# Nanobody mutations at the interface with YdaS

The target is the DNA-binding transcriptional regulator YdaS (Cro superfamily) from Herbaspirillum, possibly a single domain of it.

Target sequence: MTLLQFLNSLSPESRARLAVHCETSFEYLRQIGYGNRPCSPKIAVCIERESGGIITRKSLFPNDWEKVWPELAVEELSSRSELG

Starting nanobody, numbered sequentially along the chain: QVQLVESGGGLVQAGGSLRLSCAASGYISSSYNIGWFRQAPGKEREGVAAMLYDGDSPLYADSVKGRFTISRDKGKNTVYLQMDSLKPEDTATYYCAATYYGSGGGFTYQWGQGTQVTVSS

In silico complex, binder last:
């Protein structure tokens, strides 16, 4: 699922809620989806949270996610071990 | 801290159906999303379906849309994944996870232990 597909699937109420939770406008999010604006790390975190993990930070930063979020590799190992 | 327990996995023939359950216990913040994820051997974990915290339209990965249905039992903090028209490529360990806002401005996943789904041709 692409970011645009996610955004287009939302009801008007959910679009407003997403914009508030991400502290931006829905139109700015749509411009990110079109490739007209860069996705900031803050917005990438919000998109992953608000999509329930269907859209991931790694998918929004495919080349640089480890440099931006080195804890994702460490956090994944810790979470899996503690769940056992 | 919330604990999540998946159940309902098993071995099924292609074209068959299974219903997975994710039971949540412990303290759960009102600001969270619950979803289903899967991981096949040698592949990255992928999101399958998500239920947003306000009961808005559920989300599905393109590979399962029209075949899988996520639902929630409001009375028992349980989320279900109905899997119909199963294919061998659906074979994976299925996890439920809760996603909620962290105090530091980020968020965290809380993972279950997983349940195996095997679809034979």
């Amino acid at each position: 699922m692409t970011l645009l597909q996610f955004l287009n699937s939302l009801s008007p109420e959910s679009r407003a809620r997403l914009a508030v939770h991400c502290e931006t406008s829905f139109e700015y999010l749509r411009q990110i989806g079109y490739g007209n604006r860069p996705c900031s790390p803050k917005i990438a975190v919000c998109i992953e949270r608000e999509s329930g993990g269907i859209i991931t930070r790694k998918s929004l930063f495919p080349n640089d996610w480890e440099k931006v979020w080195p804890e994702l590799a460490v956090e994944e190992l810790s979470s899996r071990s503690e769940l056992g | 801290q919330v604990q999540l327990v998946e159940s309902g996995g098993g071995l099924v023939q292609a074209g068959g159906s299974l219903r997975l359950s994710c039971a949540a216990s412990g303290y759960i913040s009102s600001s969270y999303n619950i979803g289903w994820f899967r991981q096949a051997p040698g592949k990255e974990r992928e999101g399958v379906a998500a239920m947003l915290y306000d009961g808005d339209s559920p989300l599905y990965a393109d590979s399962v849309k029209g075949r899988f249905t996520i639902s929630r039992d409001k009375g028992k903090n349980t989320v279900y994944l109905q899997m119909d028209s199963l294919k061998p490529e659906d074979t994976a360990t299925y996890y439920c996870a809760a996603t909620y806002y962290g105090s530091g401005g980020g968020f965290t996943y809380q993972w279950g232990q997983g349940t195996q789904v095997t679809v034979s041709s």

All structures and binding effects here are computed by a model, and none is measured.

## The CDR loops around target Arg49 and Arg17

The first candidate, T99E in CDR3, gives a large predicted loss. Binder Thr99 packs against target Arg49, whereas the glutamate variant cannot be placed with confidence. An acid might seem a good partner for arginine, but target Glu48 and Glu50 flank it, and the site probably prefers a small, uncharged side chain.

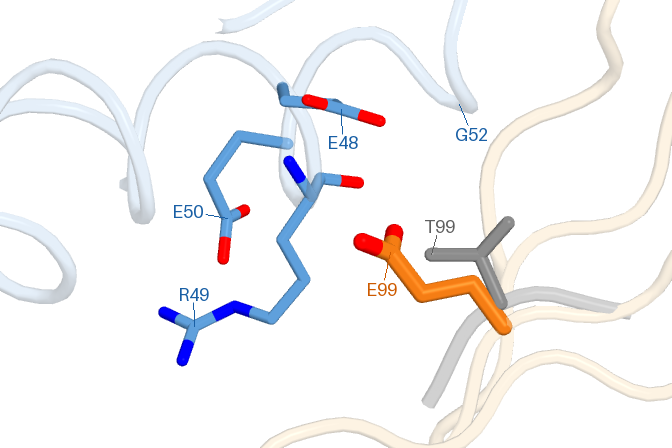
T99E laid onto the earlier pose near target Glu48, Arg49, Glu50 and Gly52, with the old side chain gray, the new one orange and target residues blue. The close-ups each come from a single predicted structure, whose polar contacts are dashed; only those that persist from model to model count as bonds in the text.

N33T in CDR1 is predicted to be deleterious. Binder Asn33 hydrogen-bonds to the backbone of target Arg49, and with threonine no reliable pose emerges. The shorter, branched side chain may be unable to stand in for the amide.

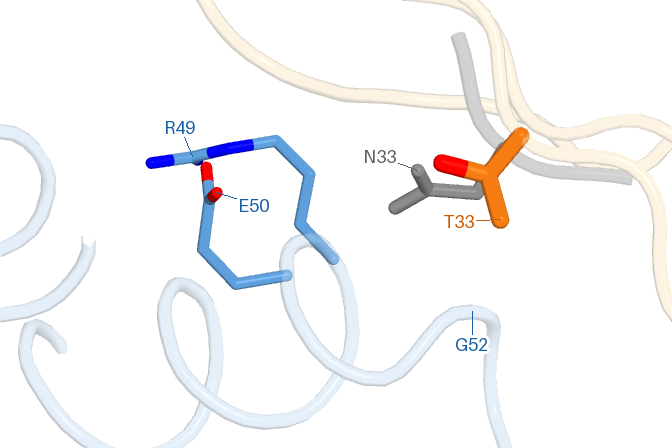
N33T beside target Arg49, Glu50 and Gly52.

Y53W in CDR2 is predicted to be neutral, so tyrosine stays. Both rings rest against target Arg17. Aromatic faces pair well with arginine, and the larger one apparently adds nothing.

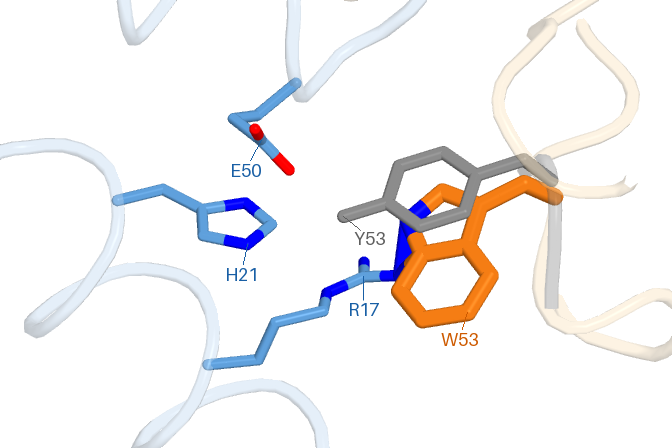
Y53W with target Arg17, His21 and Glu50.

Y100I in CDR3 brings a large predicted gain and becomes the running best. Neither tyrosine nor isoleucine keeps steady contact with the target, although binder Asn33 now packs on target Gly52. The direct contacts do not explain the gain, which may come from a change in how the loop sits.

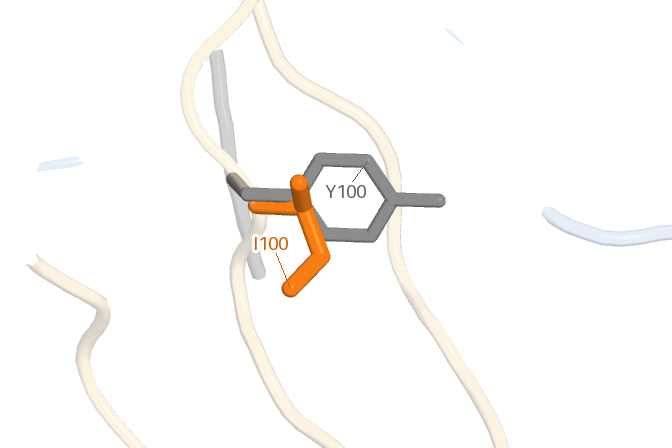
Y100I, with no target residue close enough to be drawn.

## Binder positions 107 and 59

On the Y100I background, F107P is computed to be unfavorable. Binder Phe107 in CDR3 lies across target Val45, Glu48, Arg49 and Arg57, while proline retains only Glu48 and Arg49. A new hydrogen bond from binder Asp56 to target Ser11 does not appear to offset the reduced coverage.

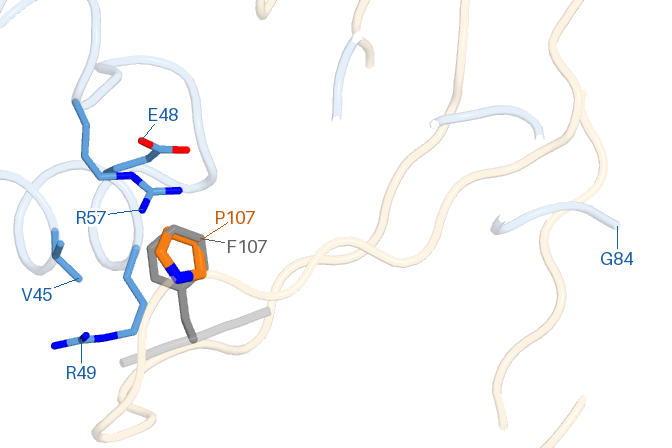
F107P against target Val45, Glu48, Arg49 and Arg57.

The candidate L59M, in CDR2, is inferior to the running best by the score. Binder Leu59 nestles among target Met1, Phe6, Ser51 and Ile54, but methionine reaches only Phe6. Its flexible, unbranched chain probably fills this largely hydrophobic patch less well.

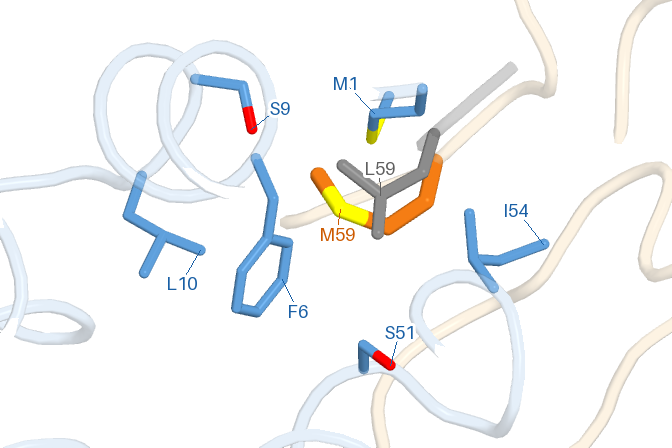
L59M among target Met1, Phe6, Ser51 and Ile54.

L59F yields a predicted loss. The ring keeps target Met1 and Phe6 and picks up Ser9, but gives up Ser51 and Ile54. The pose shifts: binder Leu52 meets target Phe6, and binder Tyr53 packs on target Ser14 and hydrogen-bonds to Glu50. Hydrophobicity alone seems insufficient here without a matching shape.

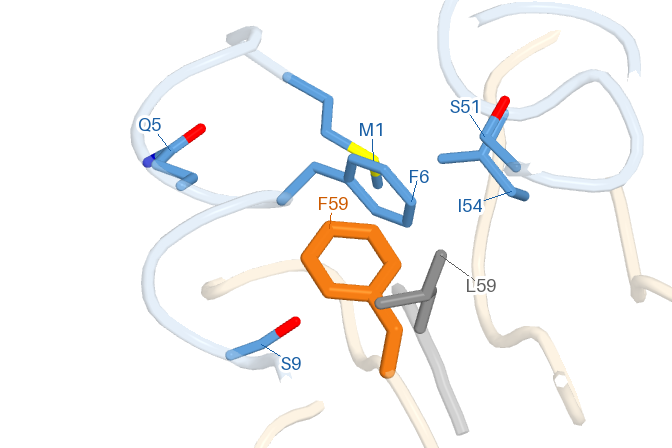
L59F near target Met1, Phe6, Ser9, Ser51 and Ile54.

## CDR1 and CDR3 along target residues 45 to 57

N33W is predicted to be strongly deleterious. In the running best, binder Asn33 hydrogen-bonds to the backbone of target Arg49 and Glu50 and packs on Gly52. Tryptophan leaves the model without a dependable pose. Together with the threonine result, this suggests a need for a compact amide that reaches the target's main chain.

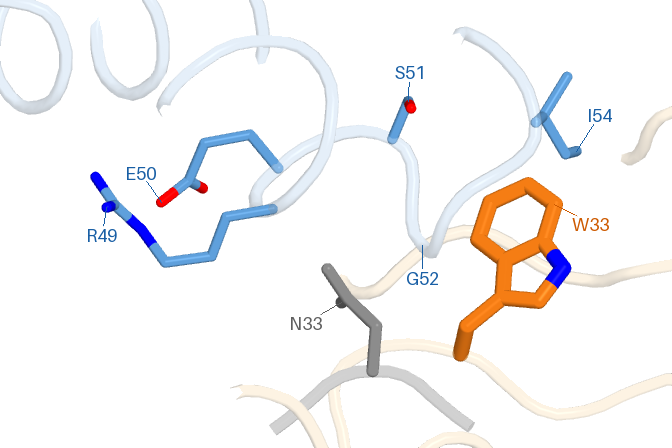
N33W beside target Arg49, Glu50, Ser51 and Gly52.

G106E is computed to be unfavorable. Binder Gly106 only grazes target Val45 and Arg49, and glutamate forms no lasting contact, even with that arginine. The mutation may cost loop flexibility while adding a charge that has no partner.

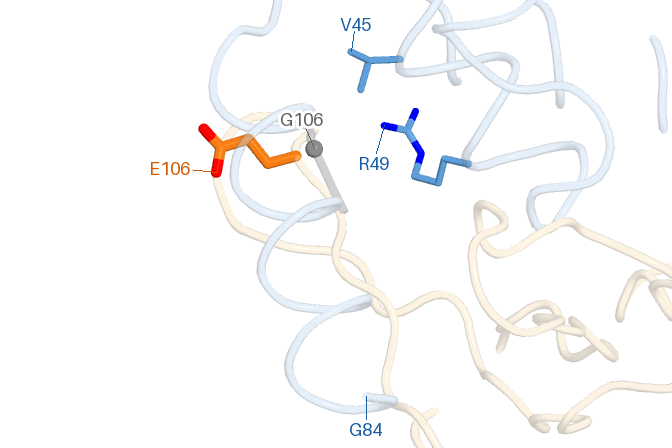
G106E near target Val45 and Arg49.

With Y101F the predicted gain is large, and it joins Y100I in the running best. Binder Tyr101 packs on target Arg49 and Glu50 and hydrogen-bonds to the latter. Phenylalanine preserves the packing without that bond, while binder Asp56 gains packing on target Leu10 and a hydrogen bond to Ser14. The ring seems to be what matters, and the hydroxyl may cost more to strip of water than its bond repays.

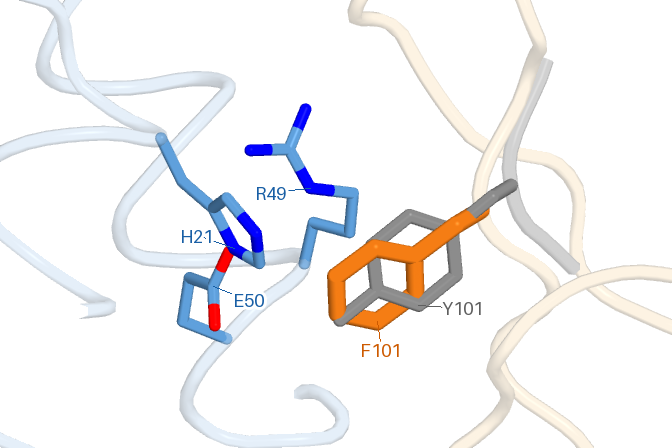
Y101F with target His21, Arg49 and Glu50.

F107I is inferior by the score to this double mutant. Like phenylalanine, isoleucine touches target Val45, Glu48, Arg49 and Arg57. The backbone of binder Gly106 gains a hydrogen bond to target Arg49, while binder Thr99 loses target Gly52. Such similar contacts explain little, though a flat aromatic face may suit the arginines better than a branched aliphatic group.

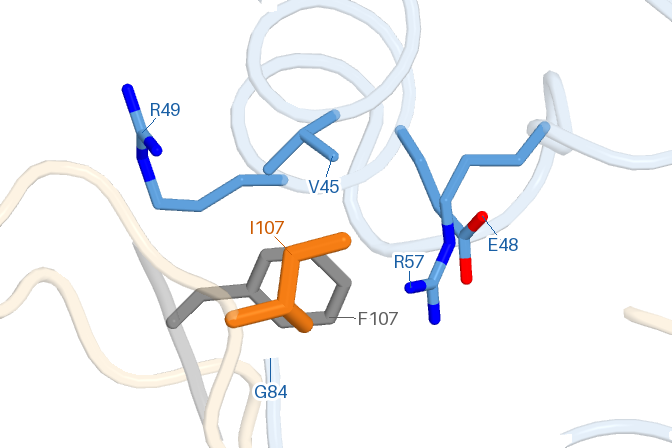
F107I against target Val45, Glu48, Arg49 and Arg57.

A large predicted loss follows from Y109I. Binder Tyr109 hydrogen-bonds to target Glu48, whereas isoleucine has no polar group to offer and makes no steady contact. Binder Asn33 and Thr99 also lose their packing on target Gly52, suggesting that the tyrosine helps seat its neighbors.

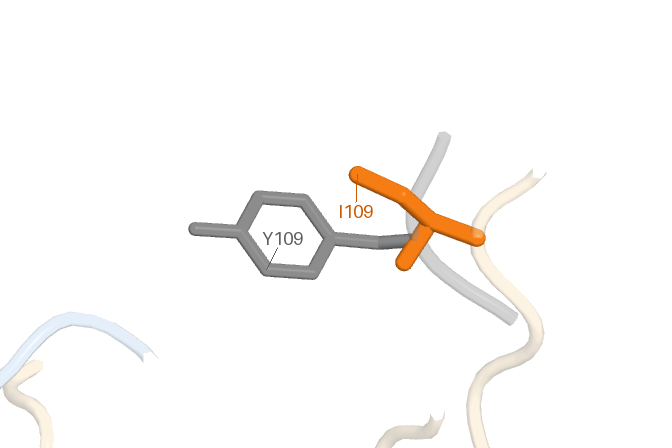
Y109I, with the old binder laid onto the new pose and no target residue near enough to draw.

T99Y is computed to be highly unfavorable. Binder Thr99 fits against target Arg49 and Gly52, and the tyrosine variant has no trustworthy pose. Glutamate and tyrosine differ in chemistry but both exceed threonine in size, so limited room is a plausible shared cause.

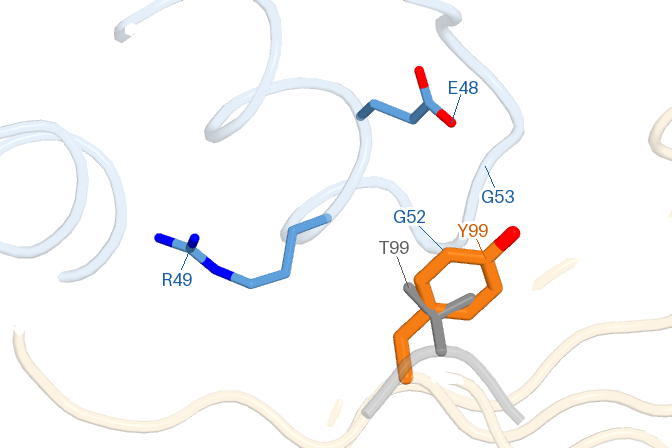
T99Y near target Glu48, Arg49, Gly52 and Gly53.

## CDR2 and CDR3 across the binding face

D54N is predicted to be neutral and is not carried forward. Binder Asp54 hydrogen-bonds to target Ser14, and both packs on and forms a salt bridge with Arg17. Asparagine keeps only the Ser14 bond, and binder Asp56 loses its packing on target Leu10. The salt bridge evidently contributes little overall, as is common for exposed ion pairs.

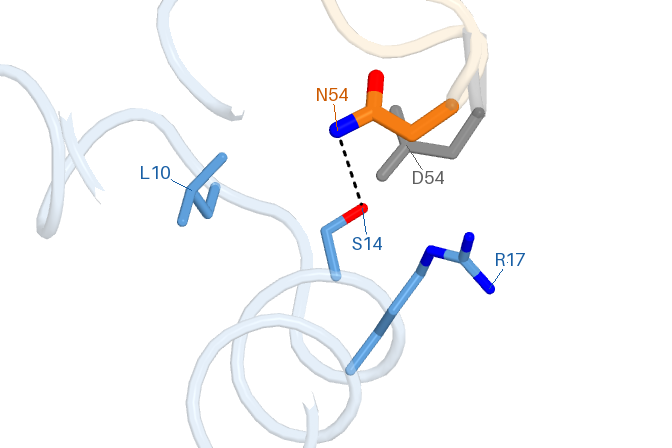
D54N with target Leu10, Ser14 and Arg17.

For F107G the predicted loss is large. The ring's packing on target Val45, Glu48, Arg49 and Arg57 gives way to a backbone hydrogen bond to Arg49, and the nanobody shifts. Binder Phe37 gains target Gly52 and binder Phe101 gains target His21. However, binder Asn33 loses both its bond to the target Arg49 backbone and its packing on Gly52, and binder Ala50 leaves target Ile54. Phe107 thus appears to anchor the wider pose.

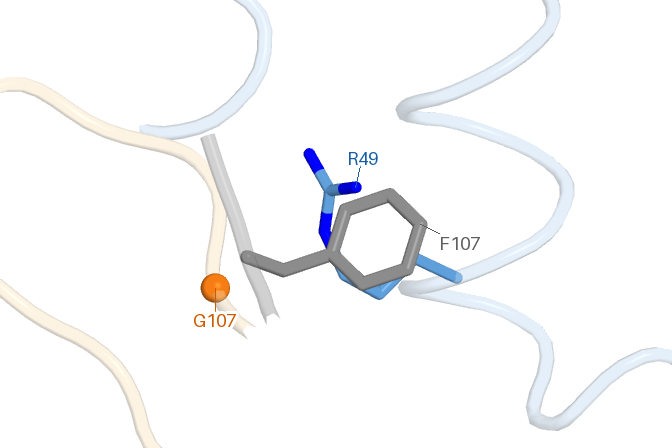
F107G near target Arg49, with the old binder laid onto the new pose.

L59D is far inferior by the score. Leucine's contacts with target Met1, Phe6, Ser51 and Ile54 are replaced by an uncertain binding arrangement. Burying a carboxylate against this mostly nonpolar surface is probably costly, which would explain why it fares worse than either hydrophobic substitute.

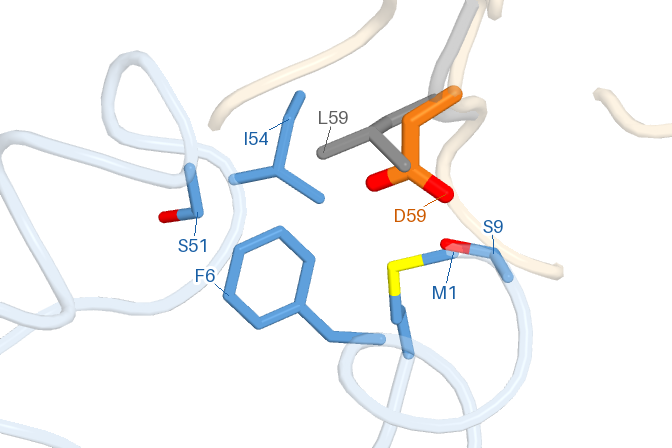
L59D laid onto the earlier pose among target Met1, Phe6, Ser51 and Ile54.

D54T is predicted to be beneficial and enters the running best. Binder Asp54 has its hydrogen bond to target Ser14 and its salt bridge and packing with Arg17, while threonine merely brushes these residues. The contacts do not account for the improvement. Charge removal alone is an unlikely cause, since asparagine is neutral in effect, so threonine may instead favor a useful CDR2 conformation.

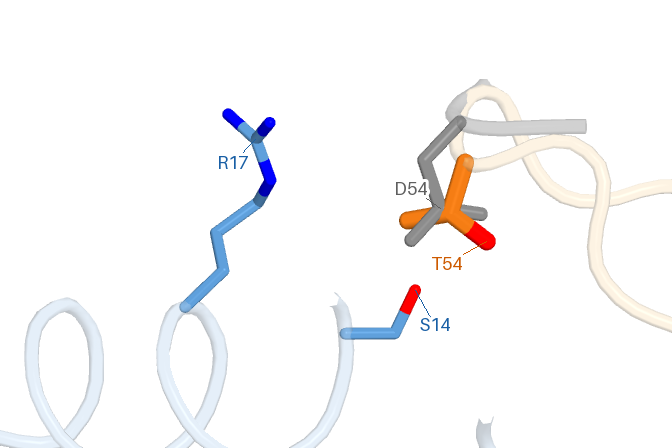
D54T beside target Ser14 and Arg17.

Added to this triple mutant, D56G produces a predicted loss. Binder Asp56 packs on target Leu10 and hydrogen-bonds to Ser11, including its backbone, and to Ser14. Glycine sustains none of this. Binder Thr54 gains packing on target Arg17, but binder Tyr53 loses it, and binder Asn33 loses its bond to the target Glu50 backbone. The carboxylate probably secures this edge of the interface.

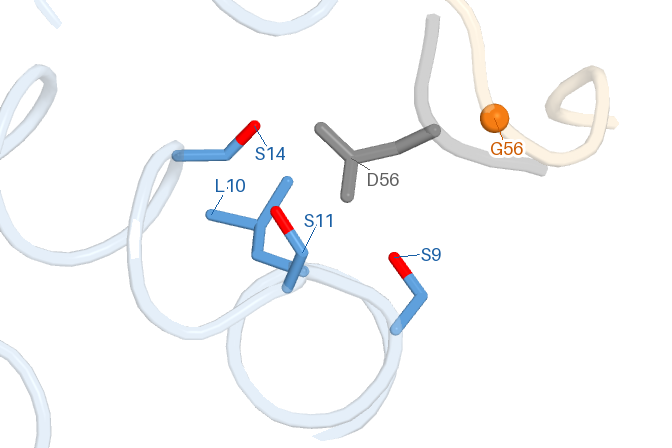
D56G near target Leu10, Ser11 and Ser14.

## What the predictions favor against YdaS

The best design overall carries D54T, Y100I and Y101F. It is far superior to the start by the score, and its interface is modelled with confidence.

Final sequence: QVQLVESGGGLVQAGGSLRLSCAASGYISSSYNIGWFRQAPGKEREGVAAMLYTGDSPLYADSVKGRFTISRDKGKNTVYLQMDSLKPEDTATYYCAATIFGSGGGFTYQWGQGTQVTVSS

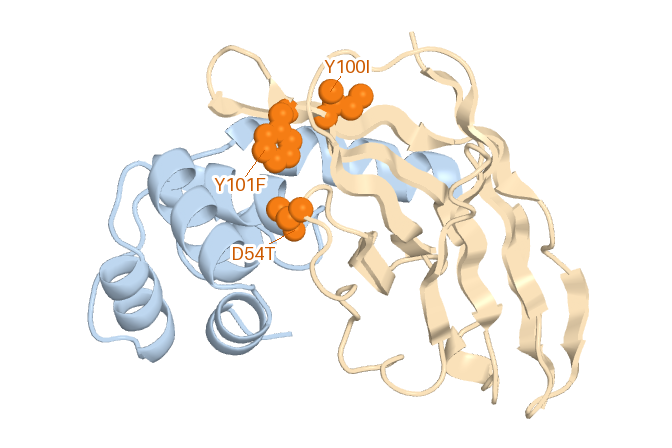
The final complex, with the target pale blue, the binder pale orange and side chains that differ from the start as orange spheres.

The predictions favor a binder built around target Glu48 through Gly52. Binder position 33 prefers asparagine, which bonds to the backbone there, and position 99 prefers the small threonine. Phenylalanine suits position 101 over target Arg49 and Glu50, and position 107 over target Val45, Glu48, Arg49 and Arg57. Tyrosine at 109 supplies a hydrogen bond to target Glu48.

In CDR2, the favored residues are leucine at 59 for the patch around target Phe6 and Ile54, and aspartate at 56 for target Ser11 and Ser14. Either tyrosine or tryptophan at 53 serves against target Arg17. Threonine at 54 and isoleucine at 100 are favored despite little or no direct contact, for reasons that remain uncertain.

The modelled framework adds contacts that no mutation tests. Binder Phe37 packs on target Gly53, binder Asp62 bonds to the target Met1 backbone, and binder Glu44 forms a salt bridge with target Lys58 while lying close to the like-charged Glu76.

The predictions argue against bulky rings at binder positions 33 and 99, acids at 59, 99 and 106, reshaping Leu59, and removing the ring at 107 or the hydrogen-bonding side chains at 56 and 109. They also show that a drawn hydrogen bond or salt bridge is not always worth keeping, since the favored mutations at 54 and 101 both give up such contacts.